The target is a response regulator receiver domain-containing protein from Flavisolibacter ginsengisoli.

Target sequence: MNYLLQTIFEKEYRFVPVADVFQATHQLRINKQIGALIVDVDFQPQQSWELIQHIKSSRLFKIPVIVLATENNDSVKQKSYEFELDEIFFKPFNPVDLIAAIKNLTSETMLSNV

Starting nanobody, numbered sequentially rather than by an antibody scheme: QVQLVESGGGLVQAGDSLTLSCAASGRTSSIKAMGWFRQHPGKEREFVASINLVRDKTYYADSVKGRFTISRDDVKNMVYLQMNSLKPEDTAVYYCAAARFSSNVIREDGYDYWGQGTQVTVSS

Modelled complex:
């Protein structure tokens, strides 16, 4: 399942499920509080990487992309360089670490105007 | 793009202390985590300790917790492994590693750059 991360209030987050590029871009246009994309590339890998490619190549949306994957196989490794991914978690991972990464990536974006 | 060079290995006696150093050079601004792995003779490389450079959070294998301390010097682009109360089972080649991602700090396959390794031998 792929998610857009909406900042609700301060450091509280809501996960907004998105199934494809159209849903993701629609949500990004109508909801200016969305600050990250979380993609599980084990789920429908082709569609998931296409979504990542679309968001990372966009000049309209500058949001961090966090990837969840089971293995750092040759495909994942190559794509992590190609798309300049912001973070990758290899399963199994500690959910506390995922939340901390989300906070760090979204806080830097929200706090840094320099 | 990033080069890692370990130093500080050697032959010591059980109970001794030793400090390993790892110097990073090149495009070091891309590094978000650094860690130490070790390889015992005839075995697979295993996690020892790591540091998330963004959050300044440290992680340790259970076998070294309480005895080893990882630390950093951002000015010198150095990471250190202080090894106290060394045991013969700590004998291994120790490798420094660096990652572009800060969240996969205990998995070997989460690291993008590796040093050549430095031998630590602990005699009885």
């Amino acid at each position: 399942m792929n998610y857009l991360l909406q900042t609700i209030f301060e450091k509280e987050y809501r996960f907004v499920p998105v199934a494809d590029v159209f849903q993701a871009t629609h949500q990004l246009r109508i909801n200016k509080q969305i600050g990250a994309l979380i993609v599980d590339v084990d789920f429908q890998p082709q569609q998931s990487w296409e979504l990542i490619q679309h968001i990372k190549s966009s000049r309209l949306f500058k949001i961090p992309v966090i990837v969840l994957a089971t293995e750092n196989n040759d495909s994942v490794k190559q794509k992590s360089y190609e798309f300049e991914l912001d973070e990758i978690f290899f399963k199994p991972f500690n959910p506390v670490d995922l939340i901390a990464a989300i906070k760090n990536l979204t806080s830097e974006t929200m706090l840094s105007n320099v | 793009q990033v080069q890692l060079v370990e130093s500080g290995g050697g032959l010591v006696q059980a109970g001794d202390s030793l400090t390993l150093s790892c110097a990073a050079s090149g495009r070091t601004s891309s590094i978000k985590a650094m860690g130490w792995f070790r390889q015992h003779p005839g075995k697979e490389r295993e996690f020892v300790a790591s540091i998330n450079l963004v959050r300044d959070k440290t992680y340790y294998a259970d076998s070294v917790k309480g005895r080893f301390t990882i630390s950093r010097d951002d000015v010198k682009n150095m990471v250190y492994l202080q090894m106290n109360s060394l045991k013969p089972e700590d004998t291994a080649v120790y490798y420094c590693a660096a990652a572009r991602f800060s969240s996969n700090v205990i998995r070997e396959d989460g690291y993008d750059y590796w040093g050549q390794g430095t031998q630590v031998t602990v005699s009885s």

All structures and binding effects described here are computed, not measured.

Problem: What do S102Y and R107H do in the nanobody's CDR3 loop?

Solution: Predicted affinity decreases. Neither this candidate nor the starting design can be placed reliably on the target, so contacts cannot explain why. The start remains the baseline.

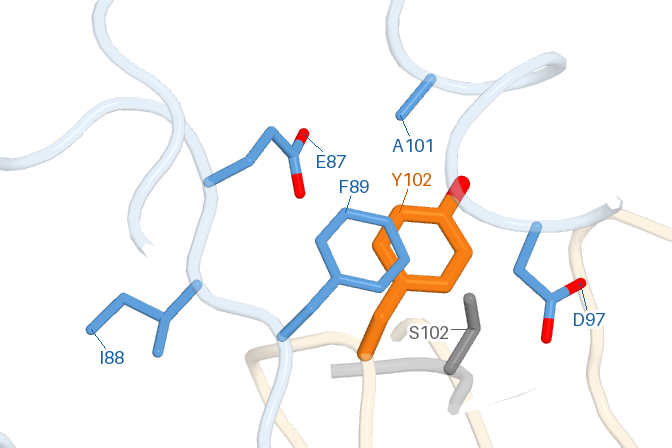
S102Y near target Glu87 and Phe89, with the old binder laid onto the new pose; old side chains are gray, new ones orange and target residues blue. The close-ups each come from a single predicted structure, whose polar contacts are dashed; the text goes by what most predictions agree on, which may be fewer bonds.

Problem: How does D109S, also in CDR3, compare?

Solution: The modelled interface improves. A defined pose emerges, with Ser109 resting against target Glu71 and hydrogen bonding to it. Aspartate may have repelled that glutamate, whereas a neutral hydroxyl can donate a bond to it. D109S joins the baseline.

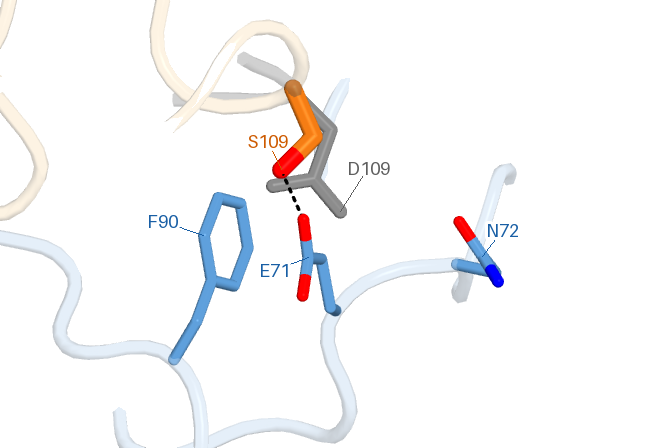
D109S with target Glu71, Asn72 and Phe90.

Problem: What happens with F101W in CDR3?

Solution: Predicted affinity is lower. The baseline's Phe101 nestles against target Ser80 and the stretch from Leu85 to Ile88. With tryptophan the pose becomes uncertain, perhaps because the larger ring does not fit there. Phe101 stays.

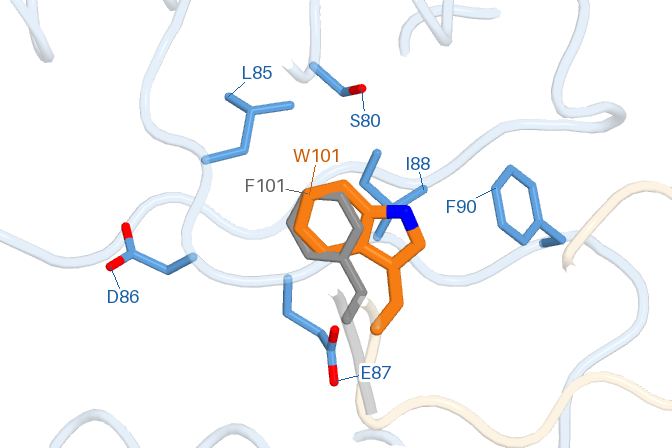
F101W with target Ser80 and Leu85 to Ile88.

Problem: What is the effect of removing a CDR3 charge with D112N?

Solution: The result is a predicted loss. Asp112 only grazes target Lys77 and Tyr81, yet the candidate has no dependable pose. Attraction to the lysine could matter, but such faint contact settles little.

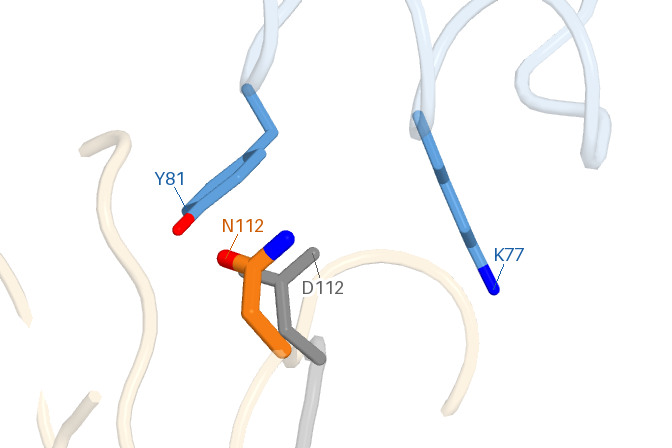
D112N with target Lys77 and Tyr81.

Problem: How do the CDR3 mutations F101L and Y111R fare together?

Solution: Predicted affinity falls sharply, and the pose is no longer clear. Leucine lacks the flat ring that Phe101 lays against target Ser80 and Leu85 to Ile88. Tyr111 brushes target Lys77, which might repel an arginine. Either mutation could be responsible.

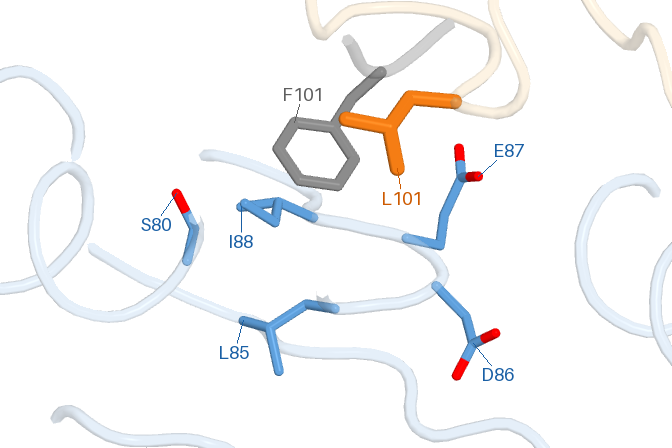
F101L with target Ser80 and Leu85 to Ile88.

Problem: What about K32R in CDR1 with N104Q in CDR3?

Solution: The pair is predicted to be damaging, leaving the placement unresolved. Binder Lys32 only skims target Asp86, but binder Asn104 hydrogen bonds to the backbone of target Ile88 and Phe90. A longer glutamine might overshoot those partners, though its effect is not isolated.

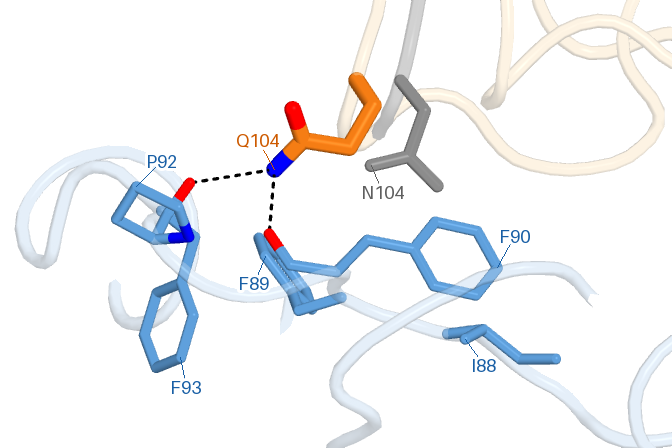
N104Q with target Ile88, Phe89 and Phe90.

Problem: Where do S109E and Y113N take CDR3?

Solution: The modelled interface deteriorates and the pose turns unreliable. Glutamate replaces the serine bonded to target Glu71, restoring a negative charge that plausibly repels it, as Asp109 may have. Replacing Tyr113, which lightly meets target Tyr81, could also contribute.

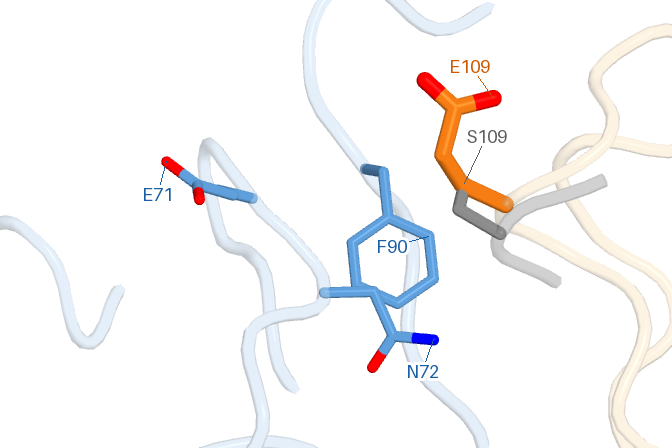
S109E with target Glu71, Asn72 and Phe90.

Problem: What does R100F do in CDR3?

Solution: Predicted affinity decreases. Binder Arg100 hydrogen bonds to target Ser80, including its backbone, and lies against Tyr81 on the same helix. A phenylalanine ring cannot donate those bonds, which may be why the candidate finds no settled position.

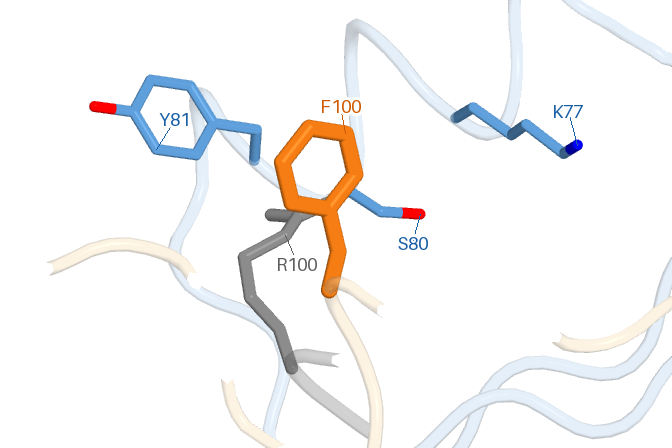
R100F with target Lys77, Ser80 and Tyr81.

Problem: How does R107T change the CDR3 interface?

Solution: It brings a predicted loss and a doubtful pose. Arg107 forms a salt bridge with target Glu71, leans on Phe90 and hydrogen bonds to the backbone of Lys91 and Pro92. Threonine is uncharged and probably too short to span these partners.

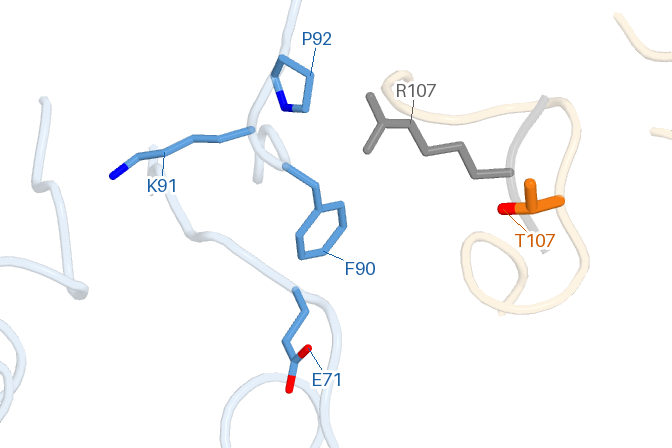
R107T with target Glu71, Phe90, Lys91 and Pro92.

Problem: What follows from adding a methyl group in CDR3 with S103T?

Solution: Predicted affinity is lower, with no trustworthy pose. Ser103 hydrogen bonds to target Glu87 and sits against Phe89. Threonine keeps the hydroxyl, so its branching may crowd the target strand or strain the loop.

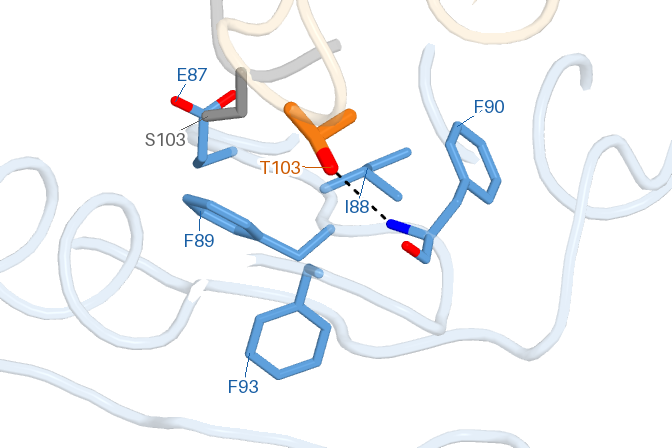
S103T with target Glu87, Ile88 and Phe89.

Problem: What does R55S do in CDR2?

Solution: The modelled interface deteriorates. Arg55 makes only glancing contact with target Asp97 and Ala100, which does not explain why the serine candidate's placement becomes uncertain.

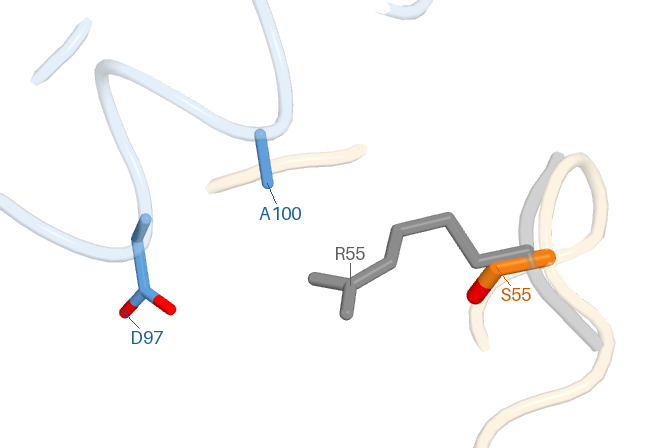
R55S near target Asp97 and Ala100, with the candidate laid onto the baseline's pose.

Problem: How does the CDR3 mutation N104T fare?

Solution: It is predicted to be damaging, and the pose is unresolved. Threonine lacks the amide with which binder Asn104 can bond to the backbone of target Ile88 and Phe90. Taken with the glutamine candidate, this suggests that both the amide and its reach matter.

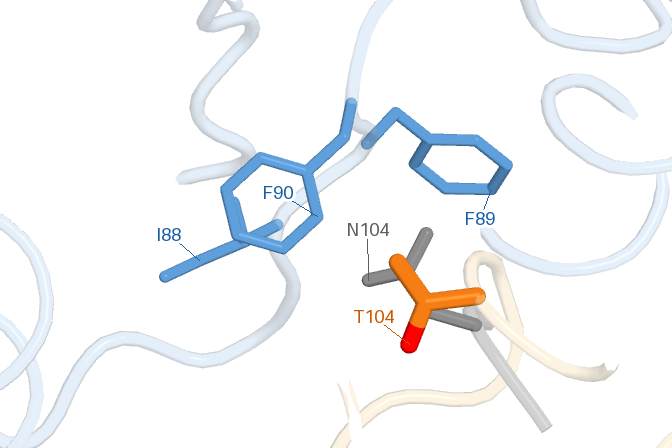
N104T with target Ile88, Phe89 and Phe90.

Problem: What happens when S103F puts a ring in CDR3?

Solution: Predicted affinity decreases, again without a clear pose. Phenylalanine removes the hydroxyl that bonds to target Glu87 and adds bulk beside Phe89. Since threonine also does worse than serine, limited room is a plausible shared cause.

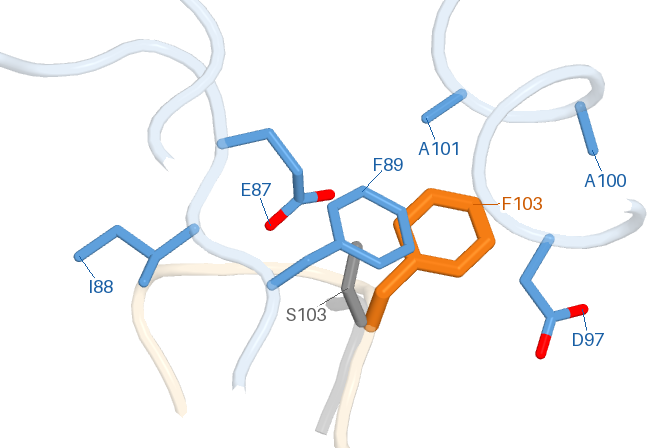
S103F with target Glu87, Ile88 and Phe89.

Problem: What is the effect of S103G and I106G together in CDR3?

Solution: The result is a large predicted gain. Gly103 hydrogen bonds to target Glu87 through its own backbone, and binder Lys32 gains a bond to the backbone of target Asp86. Position 106 has no persistent target contact before or after. Glycines may let the loop settle more comfortably against the strand, but neither can be credited alone. Both enter the baseline.

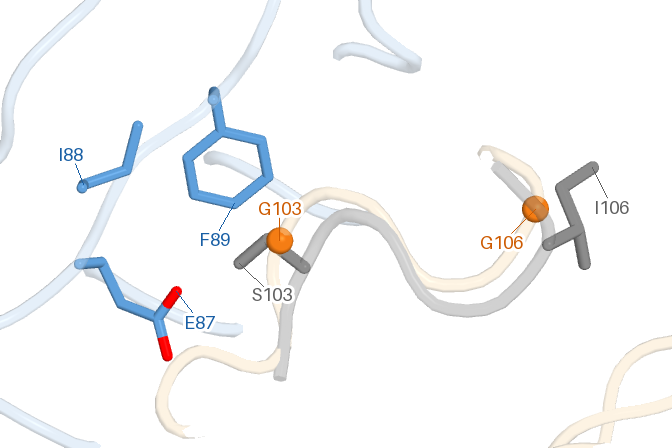
S103G and I106G with target Glu87, Ile88 and Phe89.

Problem: What does adding a CDR2 charge with N52D do?

Solution: It is predicted to be tolerated, with essentially no change. Neither asparagine nor the similarly sized aspartate keeps contact with the target. The baseline retains Asn52.

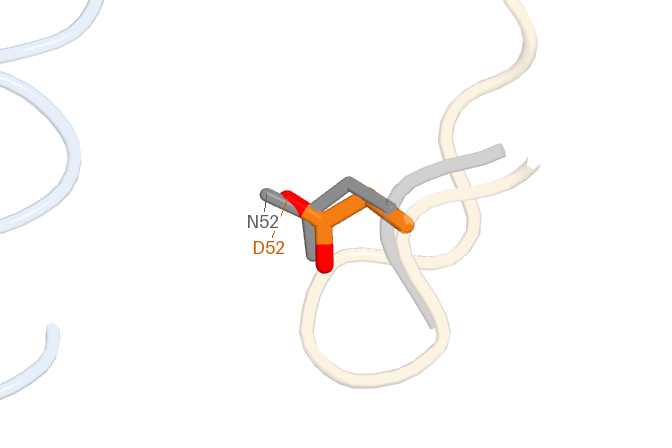
N52D, with no target residue close enough to be drawn.

Problem: How does F101H compare in CDR3?

Solution: Predicted affinity is far lower, and the pose becomes unreliable. Histidine offers a smaller, more polar ring where Phe101 meets target Ser80 and Leu85 to Ile88. Alongside the tryptophan and leucine candidates, this suggests a site suited to phenylalanine's particular shape and nonpolar face.

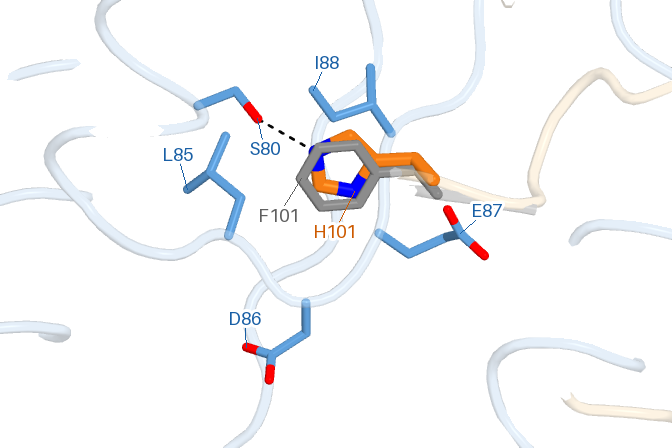
F101H with target Ser80 and Leu85 to Ile88.

Problem: What does R55A do in CDR2?

Solution: Predicted affinity increases. By now Arg55 rests on target Ala100 and Asn104. Alanine only brushes target Asp97 and Ala100, while binder Val54 picks up contact with target Asn104. Binder Phe101 loses its contact with target Leu85, and Gly103 its bond to Glu87. CDR2 may sit better against the target helix, but smallness alone is no explanation, since serine did worse on an earlier baseline. R55A is carried forward.

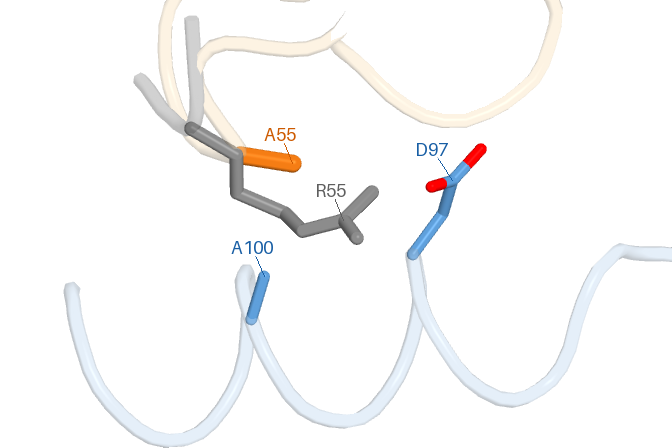
R55A near target Asp97 and Ala100, with the old binder laid onto the new pose.

Problem: How do S102Q and R107K fare together in CDR3?

Solution: They give a large predicted loss and an uncertain pose. Ser102 hydrogen bonds to target Glu87 through both backbone and hydroxyl, an arrangement that a longer glutamine may disturb. Arg107 now bonds to the backbone of target Phe90 and Pro92 while keeping its salt bridge to Glu71. Lysine retains the charge but lacks the broad guanidinium group. The mutations' separate effects are unknown.

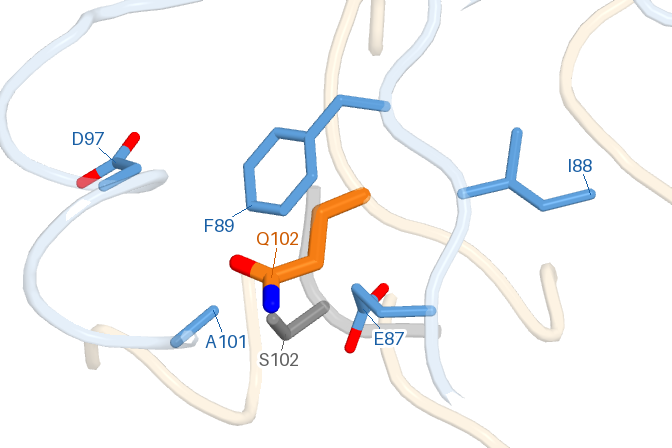
S102Q with target Glu87, Ile88 and Phe89.

The best design carries R55A, S103G, I106G and D109S. Its predicted affinity is far higher than the start's, though its modelled interface is only moderately confident.

Final sequence: QVQLVESGGGLVQAGDSLTLSCAASGRTSSIKAMGWFRQHPGKEREFVASINLVADKTYYADSVKGRFTISRDDVKNMVYLQMNSLKPEDTAVYYCAAARFSGNVGRESGYDYWGQGTQVTVSS

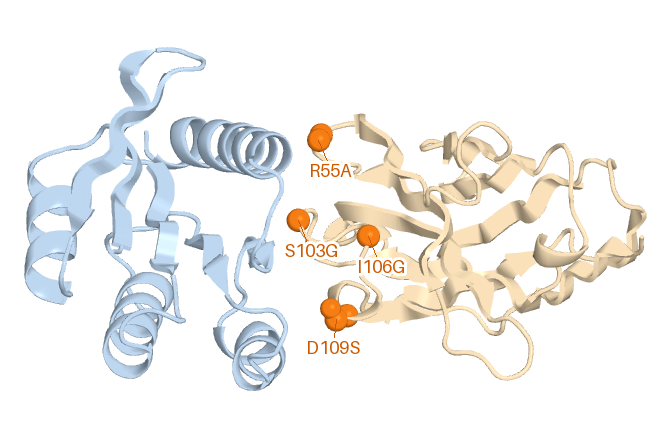
The final complex, with the target pale blue, the binder pale orange and side chains that differ from the start as orange spheres.

The predictions favor a CDR3 fitted along the target strand from Glu87 to Phe90. That means phenylalanine at binder position 101 for nonpolar contact, serine at 102 to bond to target Glu87, and asparagine at 104 to bond to the strand's backbone. On either side, binder Arg100 engages target Ser80 and Tyr81, while Arg107 and a small, neutral Ser109 engage target Glu71. The glycines at 103 and 106 are favored as a pair.

Outside CDR3, binder Lys32 supplies a positive charge for target Glu87. Binder Tyr59 bonds to target Asp97, and Val54 lies against target Ala100 and Asn104, with alanine preferred beside it at 55. The predictions argue against negative charge at binder position 109, bulk at 103, neutralizing Asp112, and replacing Arg100, Phe101, Asn104 or Arg107, even with a close chemical relative where one was tried.